# Minibinder variants against a YdhG-like domain-containing protein

Target, a YdhG-like domain-containing protein: MADPEDVEREKAERAERAAYHVDADRKRRERESAKAQVLVDAFVASAREAGFPTEELTAKPWSGSGRYRTGVQGWYLRRDLSIGVGTDGGYYVLVTAPQRFGRWRSVALEPSPPPLQVGAGARDGESIALDALLKLRLDAGPTFT

Starting binder: SREEILKGVKFLKFLIQLSGEQAYDEFIKQAKEIAEEFADEFPKIGKAIREKVIEYYENGELEKAIKLLEKLIYILEQ

Predicted complex (target, then binder):
Amino acid sequence: MADPEDVEREKAERAERAAYHVDADRKRRERESAKAQVLVDAFVASAREAGFPTEELTAKPWSGSGRYRTGVQGWYLRRDLSIGVGTDGGYYVLVTAPQRFGRWRSVALEPSPPPLQVGAGARDGESIALDALLKLRLDAGPTFT
Amino acid sequence: SREEILKGVKFLKFLIQLSGEQAYDEFIKQAKEIAEEFADEFPKIGKAIREKVIEYYENGELEKAIKLLEKLIYILEQ
């Protein structure tokens, strides 16, 4: 027979384990993003040394057509214009969330924490390590889009 | 509407592909909002997002999250 004190203790233990795992996962993601940021920073330095021209990055609403200016100068990393790196060292996902209730927010686009893998969860041939993507971008030269 | 939930589910897949786990707060926020907004209109899909998509994502099981999202997209496109 379940004792009420045992039920409450078991609930507290489950909640504590859940909180621990949430915090540990957050710290792991932060460590990974910090490693990825080093790679992004190195890309910025290399692109500047090589004299790659910058351009104003544009973003696309997920549910719309057209692109809008972000005010961020930088370099696209993929030819579909889905991600870019700003001269500010930011990693930018250049597609914005669908607007609820038919409203679009005017956008100062903020940088996202960079991942170590792009295309995670896709088939193996569609995922690429960030450092490999950045190297491919540098190897592609000053004209890319 | 069906068109609206479909756009949301596709966006969740896209976030995983471009950011992996690094868009964590945005993914969880968007997934919960979609599940909540469409709970009455699409209760089975809302439940799948709230209970399985989010669980897979929180556990880092991104391939499972994407496969489930792809199944939901298929259902919504019928």

All structures and outcomes were computed rather than measured, with each effect inferred by comparing predicted interfaces.

Candidate 1. Where Q22K+L62S was made in the starting binder, predicted affinity slipped. Binder loop residue Gln22 had hydrogen-bonded to the backbone of target Arg29 and rested against Pro113 to Pro115, while binder Leu62, in helix 4, only grazed the target. The variant could not be placed reliably, and neither mutation could be singled out.

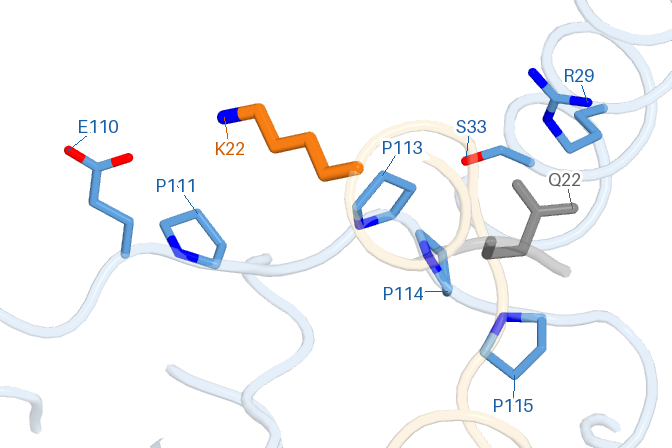
Q22K, overlaid on the earlier pose near target Arg29, Ser33 and Pro113 to Pro115, with the old side chain gray, the new one orange and target residues blue. Throughout, dashed lines are the polar contacts of just the one model drawn; some don't hold up in repeat predictions, and the text doesn't count them.

Candidate 2. When Y24W was introduced into the current lead, still the starting binder, predicted binding was essentially unchanged. Either ring at this helix 2 position lay against target Arg29, suggesting that the larger one added little. Binder Gln30 lost its hydrogen bond to target Arg100, and the mutation was not kept.

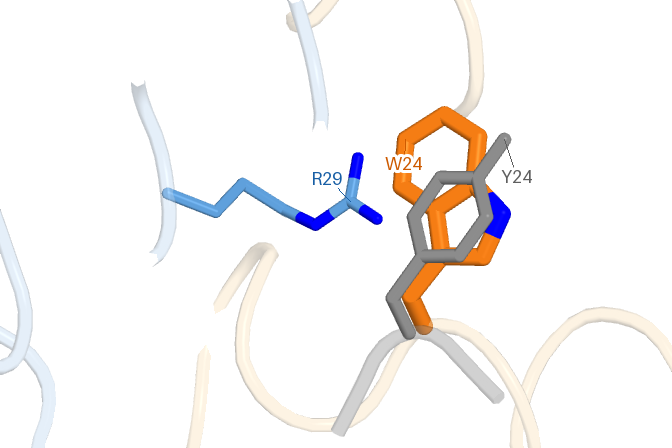
Y24W beside target Arg29.

Candidate 3. Once S19M was made, the modelled interaction was severely undermined. Binder Ser19, in helix 1, had lightly brushed target Val93 and Pro115. Methionine may have been too large for that space, although there was no dependable pose to confirm it.

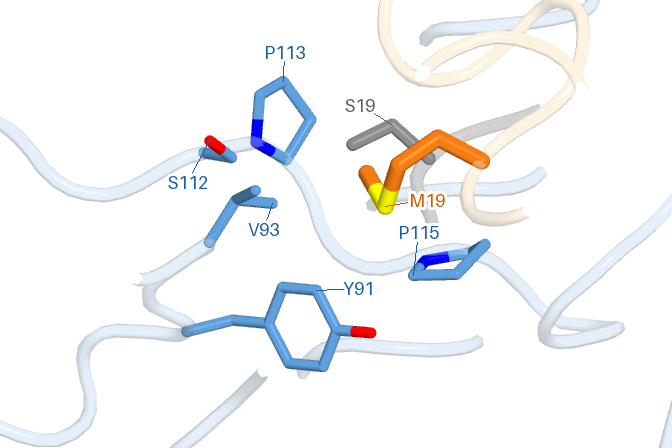
S19M near target Tyr91, Val93 and Pro115.

Candidate 4. Where Q22L+I34E was made, expected affinity fell. Leucine could not offer the side-chain hydrogen bonding of binder Gln22, while binder Ile34, in helix 2 and scarcely touching target Arg100, gave way to a charged residue. Either could have mattered, and the variant's placement was uncertain.

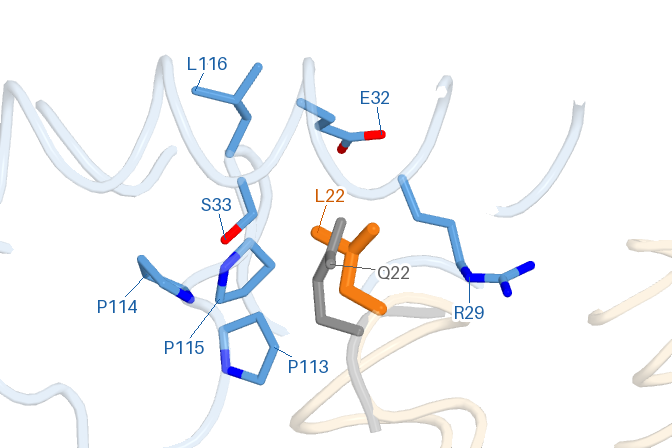
Q22L near target Arg29, Ser33 and Pro113 to Pro115.

Candidate 5. When F11V was introduced, computed binding stayed about the same. Binder Phe11, in helix 1, had covered target Trp62, Thr96, Ala97 and Pro98, whereas valine reached only Trp62. The binder's helix 2 also lost its hydrogen bond and salt bridges to target Arg100, which suggested they were dispensable. The starting binder remained the current lead.

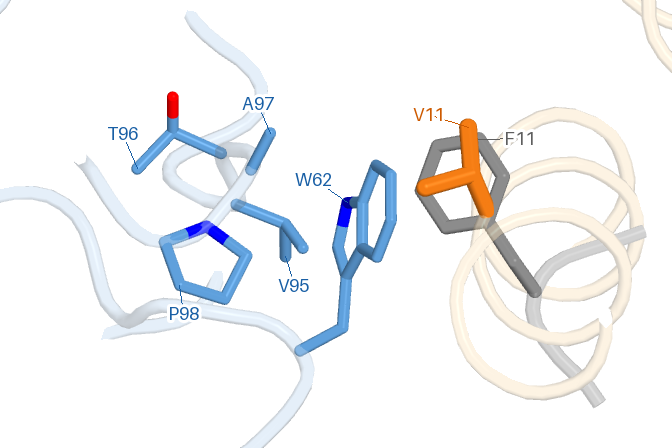
F11V with target Trp62 and Val95 to Pro98.

Candidate 6. Once Y24D+E26F was made, the predicted interaction was strengthened, and this became the current lead. Binder Asp24 formed a salt bridge with target Arg29 in place of tyrosine's packing. Also in helix 2, Glu26 had grazed target Ala97, but Phe26 made no lasting contact. The pose shifted, giving binder Glu21 a salt bridge to target Arg29 and moving binder Phe11 from target Thr96 and Ala97 onto Val95. The gain could not be assigned to either mutation alone.

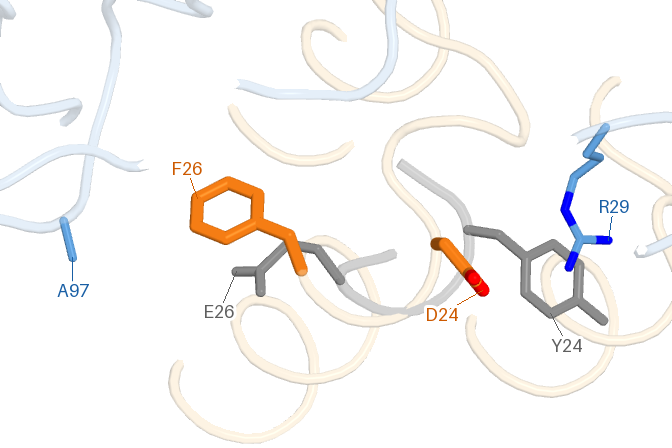
Y24D+E26F with target Arg29 and Ala97.

Candidate 7. Where F11D+K13L was made, predicted affinity dropped sharply. Binder Phe11 had rested on target Trp62 and Val95, while binder Lys13 had no stable contact. No reliable pose emerged. Since valine had been tolerated at position 11, a charge against this hydrophobic patch was a plausible cause, though K13L may have contributed.

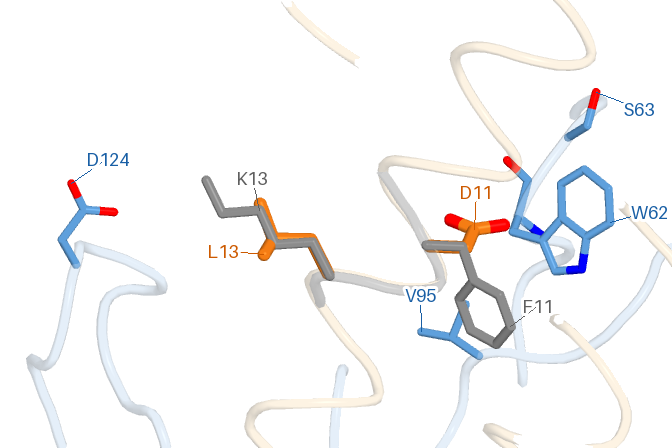
F11D+K13L, overlaid on the earlier pose, with target Trp62, Ser63, Val95 and Asp124.

Candidate 8. When I34M was introduced into the current lead, modelled binding was weakened. Binder Ile34 now lay against target Trp62, and so did methionine, so the local contact did not explain the result. Elsewhere, binder Lys7 and Phe14 came away from target Ser63 and Ser82, and binder Glu21 lost its salt bridge to target Arg29.

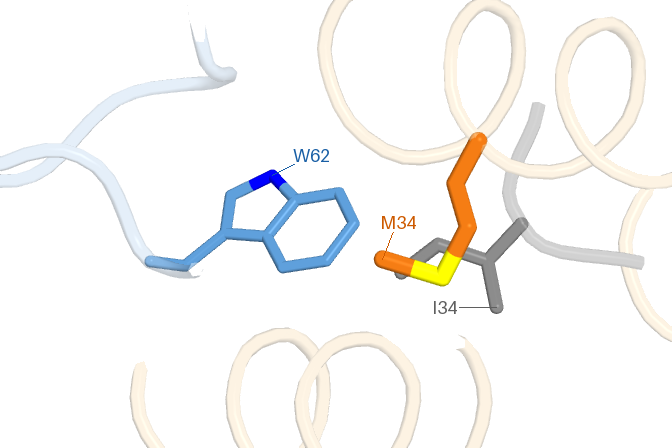
I34M beside target Trp62.

Candidate 9. Once G8M was made, the computed interaction was undermined. Binder Gly8, in helix 1, had only skimmed target Trp62, whereas methionine reached target Pro98 and Arg100. The pose moved, and despite added packing nearby, binder Glu21 and Asp24 lost their salt bridges to target Arg29. The extra bulk may have pushed the helix out of a better position.

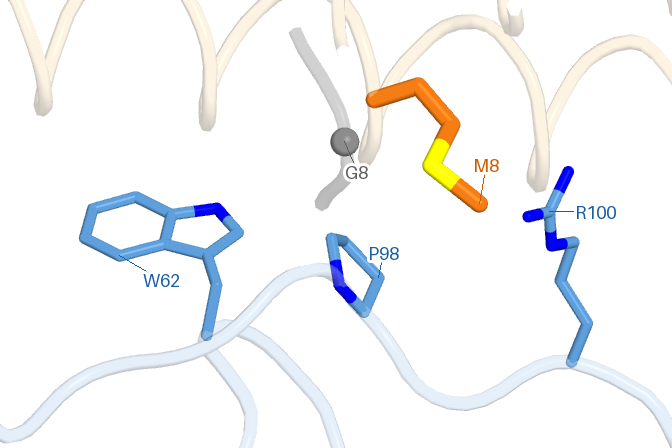
G8M with target Trp62, Pro98 and Arg100.

Candidate 10. Where Q22V+D24E was made, expected affinity declined. Binder Gln22 had hydrogen-bonded to target Ser33 and leaned on Pro113 and Pro115, and binder Asp24 had paired with target Arg29. Neither replacement held a steady contact. Valine probably lacked glutamine's reach and polarity, and keeping the charge at position 24 did not preserve the salt bridge.

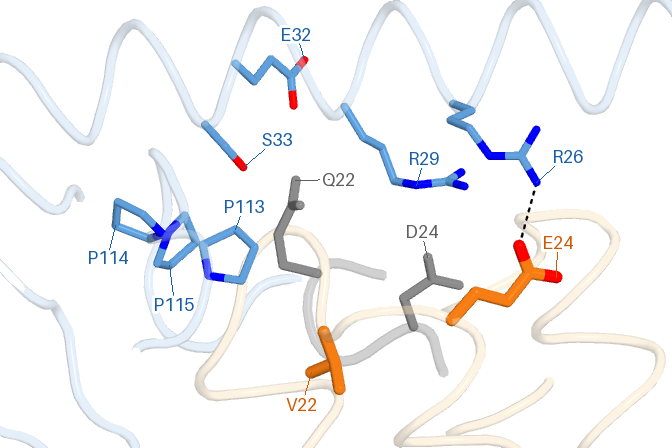
Q22V+D24E near target Arg29, Ser33 and Pro113 to Pro115.

Candidate 11. When L18K was introduced, predicted binding was weakened. Binder Leu18, in helix 1, had nestled against target strand residues Ile83 and Val93. Lysine instead lay against target Ala122, with a backbone hydrogen bond to Gly119, and the salt bridges to target Arg29 disappeared. The hydrophobic strand surface seemed to suit a charged side chain poorly.

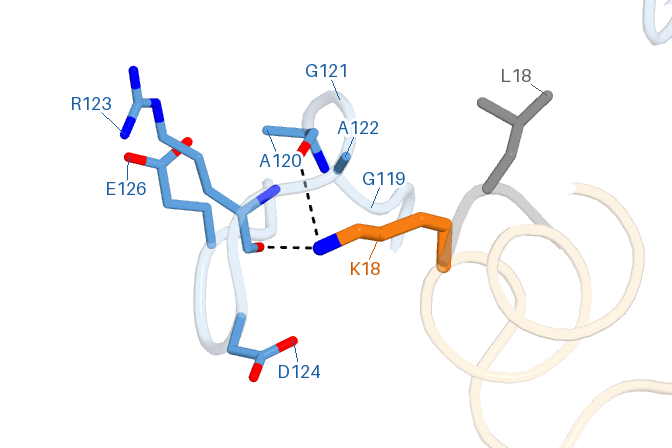
L18K beside target Gly119 to Asp124.

Candidate 12. Once K7N+E21S was made, the modelled interaction suffered. Binder Lys7, in helix 1, had rested on target Ser63, while asparagine merely brushed target Trp62. In the binder's loop, Ser21 kept neither of Glu21's salt bridges to target Arg28 and Arg29. The pose also shifted and binder Asp24 lost its salt bridge, leaving several possible causes.

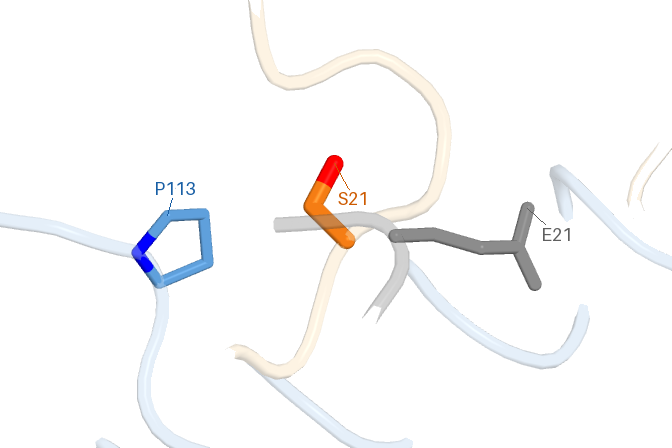
E21S, with the earlier binder overlaid on the new pose and target Pro113 drawn.

Candidate 13. Where F14L+Q17E was made, predicted affinity climbed steeply, and both helix 1 mutations joined the current lead. Binder Leu14 kept phenylalanine's contact with target Val95 but left Ser82, which binder Leu18 now reached. Binder Glu17 kept the backbone hydrogen bond to target Gly119 but no longer lay against Ala122. Binder Glu4 gained a hydrogen bond to target Ser63, and binder Phe11 regained target Thr96. The helix may have seated better, but neither mutation was tested alone.

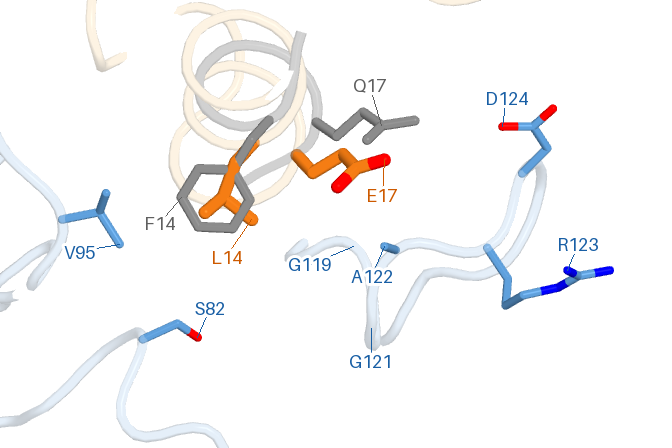
F14L+Q17E with target Ser82, Val95, Gly119 and Ala122.

Candidate 14. When D24Y was introduced into the current lead, computed binding improved, and the mutation was carried forward. The restored tyrosine traded the salt bridge with target Arg29 for packing against it, and binder Gln22 gained packing with target Ser33 and Pro114. A ring along the arginine apparently served better here than an opposite charge. This hinted that E26F had helped in candidate 6, although the surrounding sequence differed.

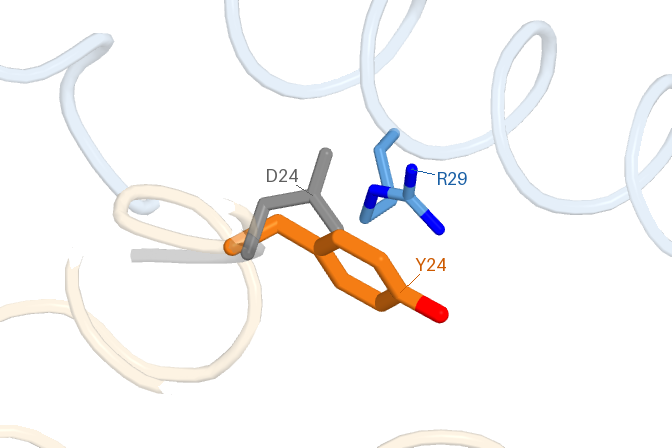
D24Y beside target Arg29.

Candidate 15. Once G8I+E37K was made, the predicted interaction was greatly weakened. Binder Ile8, like glycine, hardly touched target Trp62, and Lys37 in helix 2 lost glutamate's slight contact with it. Binder Glu4, Lys7 and Phe11 parted from target Ser63, Trp62 and Thr96, respectively. Bulk at position 8 may again have displaced helix 1, but the charge reversal could not be excluded.

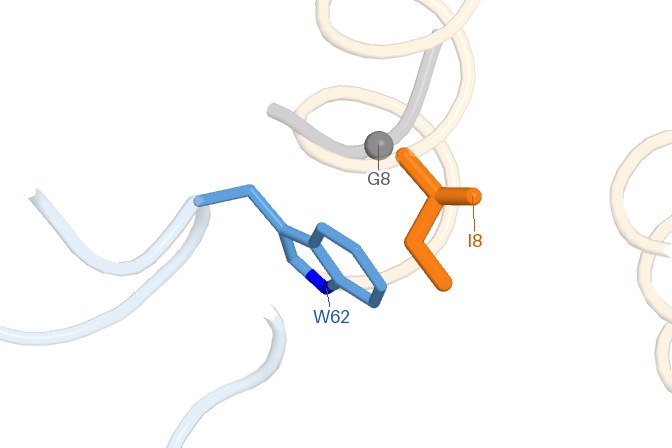
G8I beside target Trp62.

Candidate 16. Where E21S+I28L was made, expected affinity was preserved. Binder Ser21 still touched target Arg29, and losing the salt bridge to target Arg28 was perhaps offset by relief of repulsion from target Glu32. Binder position 28, in helix 2, had no persistent contact with either side chain. The current lead was retained.

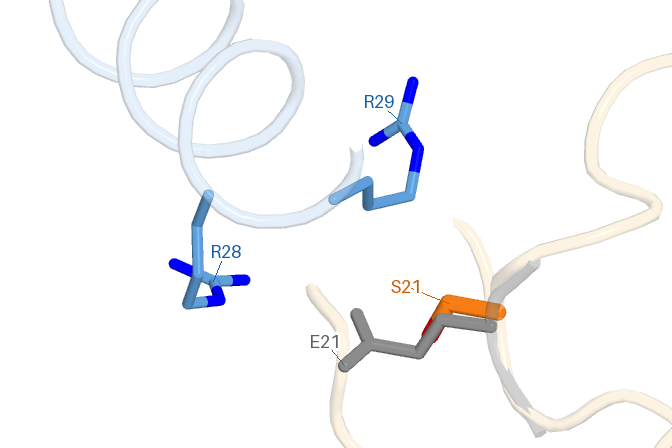
E21S with target Arg28 and Arg29.

The best design overall was candidate 14, which differed from the start by F14L+Q17E+E26F. It was predicted to bind far better than the starting binder, with a confidently modelled interface.

Final binder: SREEILKGVKFLKLLIELSGEQAYDFFIKQAKEIAEEFADEFPKIGKAIREKVIEYYENGELEKAIKLLEKLIYILEQ

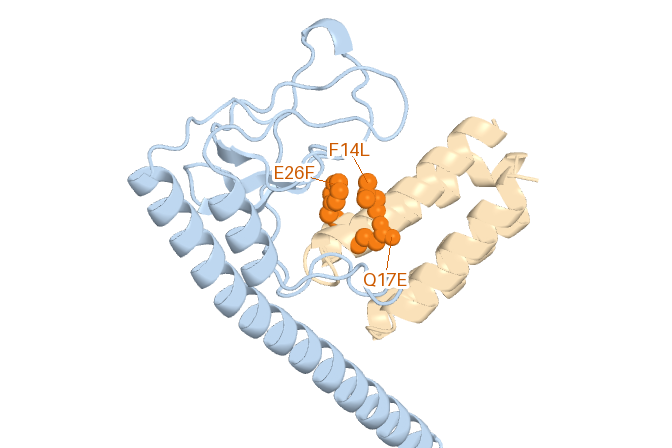
The final complex, with the target pale blue, the binder pale orange and the F14L+Q17E+E26F side chains as orange spheres.

The predictions favored a hydrophobic face on binder helix 1, with Phe11 against target Trp62, Val95 and Thr96, Leu14 against target Val95, and Leu18 against target Ile83 and Val93. Valine was tolerated at position 11 in the starting binder. Leu14 was favored together with Glu17, whose backbone bonded to target Gly119. Beyond that helix, the preferred binder had Gln22 reaching the target's Arg29 backbone and Pro113 to Pro115, an aromatic residue at 24 against target Arg29, and isoleucine rather than methionine at 34 against target Trp62. The salt bridge from binder Glu21 appeared optional, and contacts did not explain any benefit from Phe26.

The predictions disfavored bulk at binder positions 8 and 19 and lysine at 18. They also argued against aspartate at 11 and against replacing Gln22, though that evidence came only from paired mutations.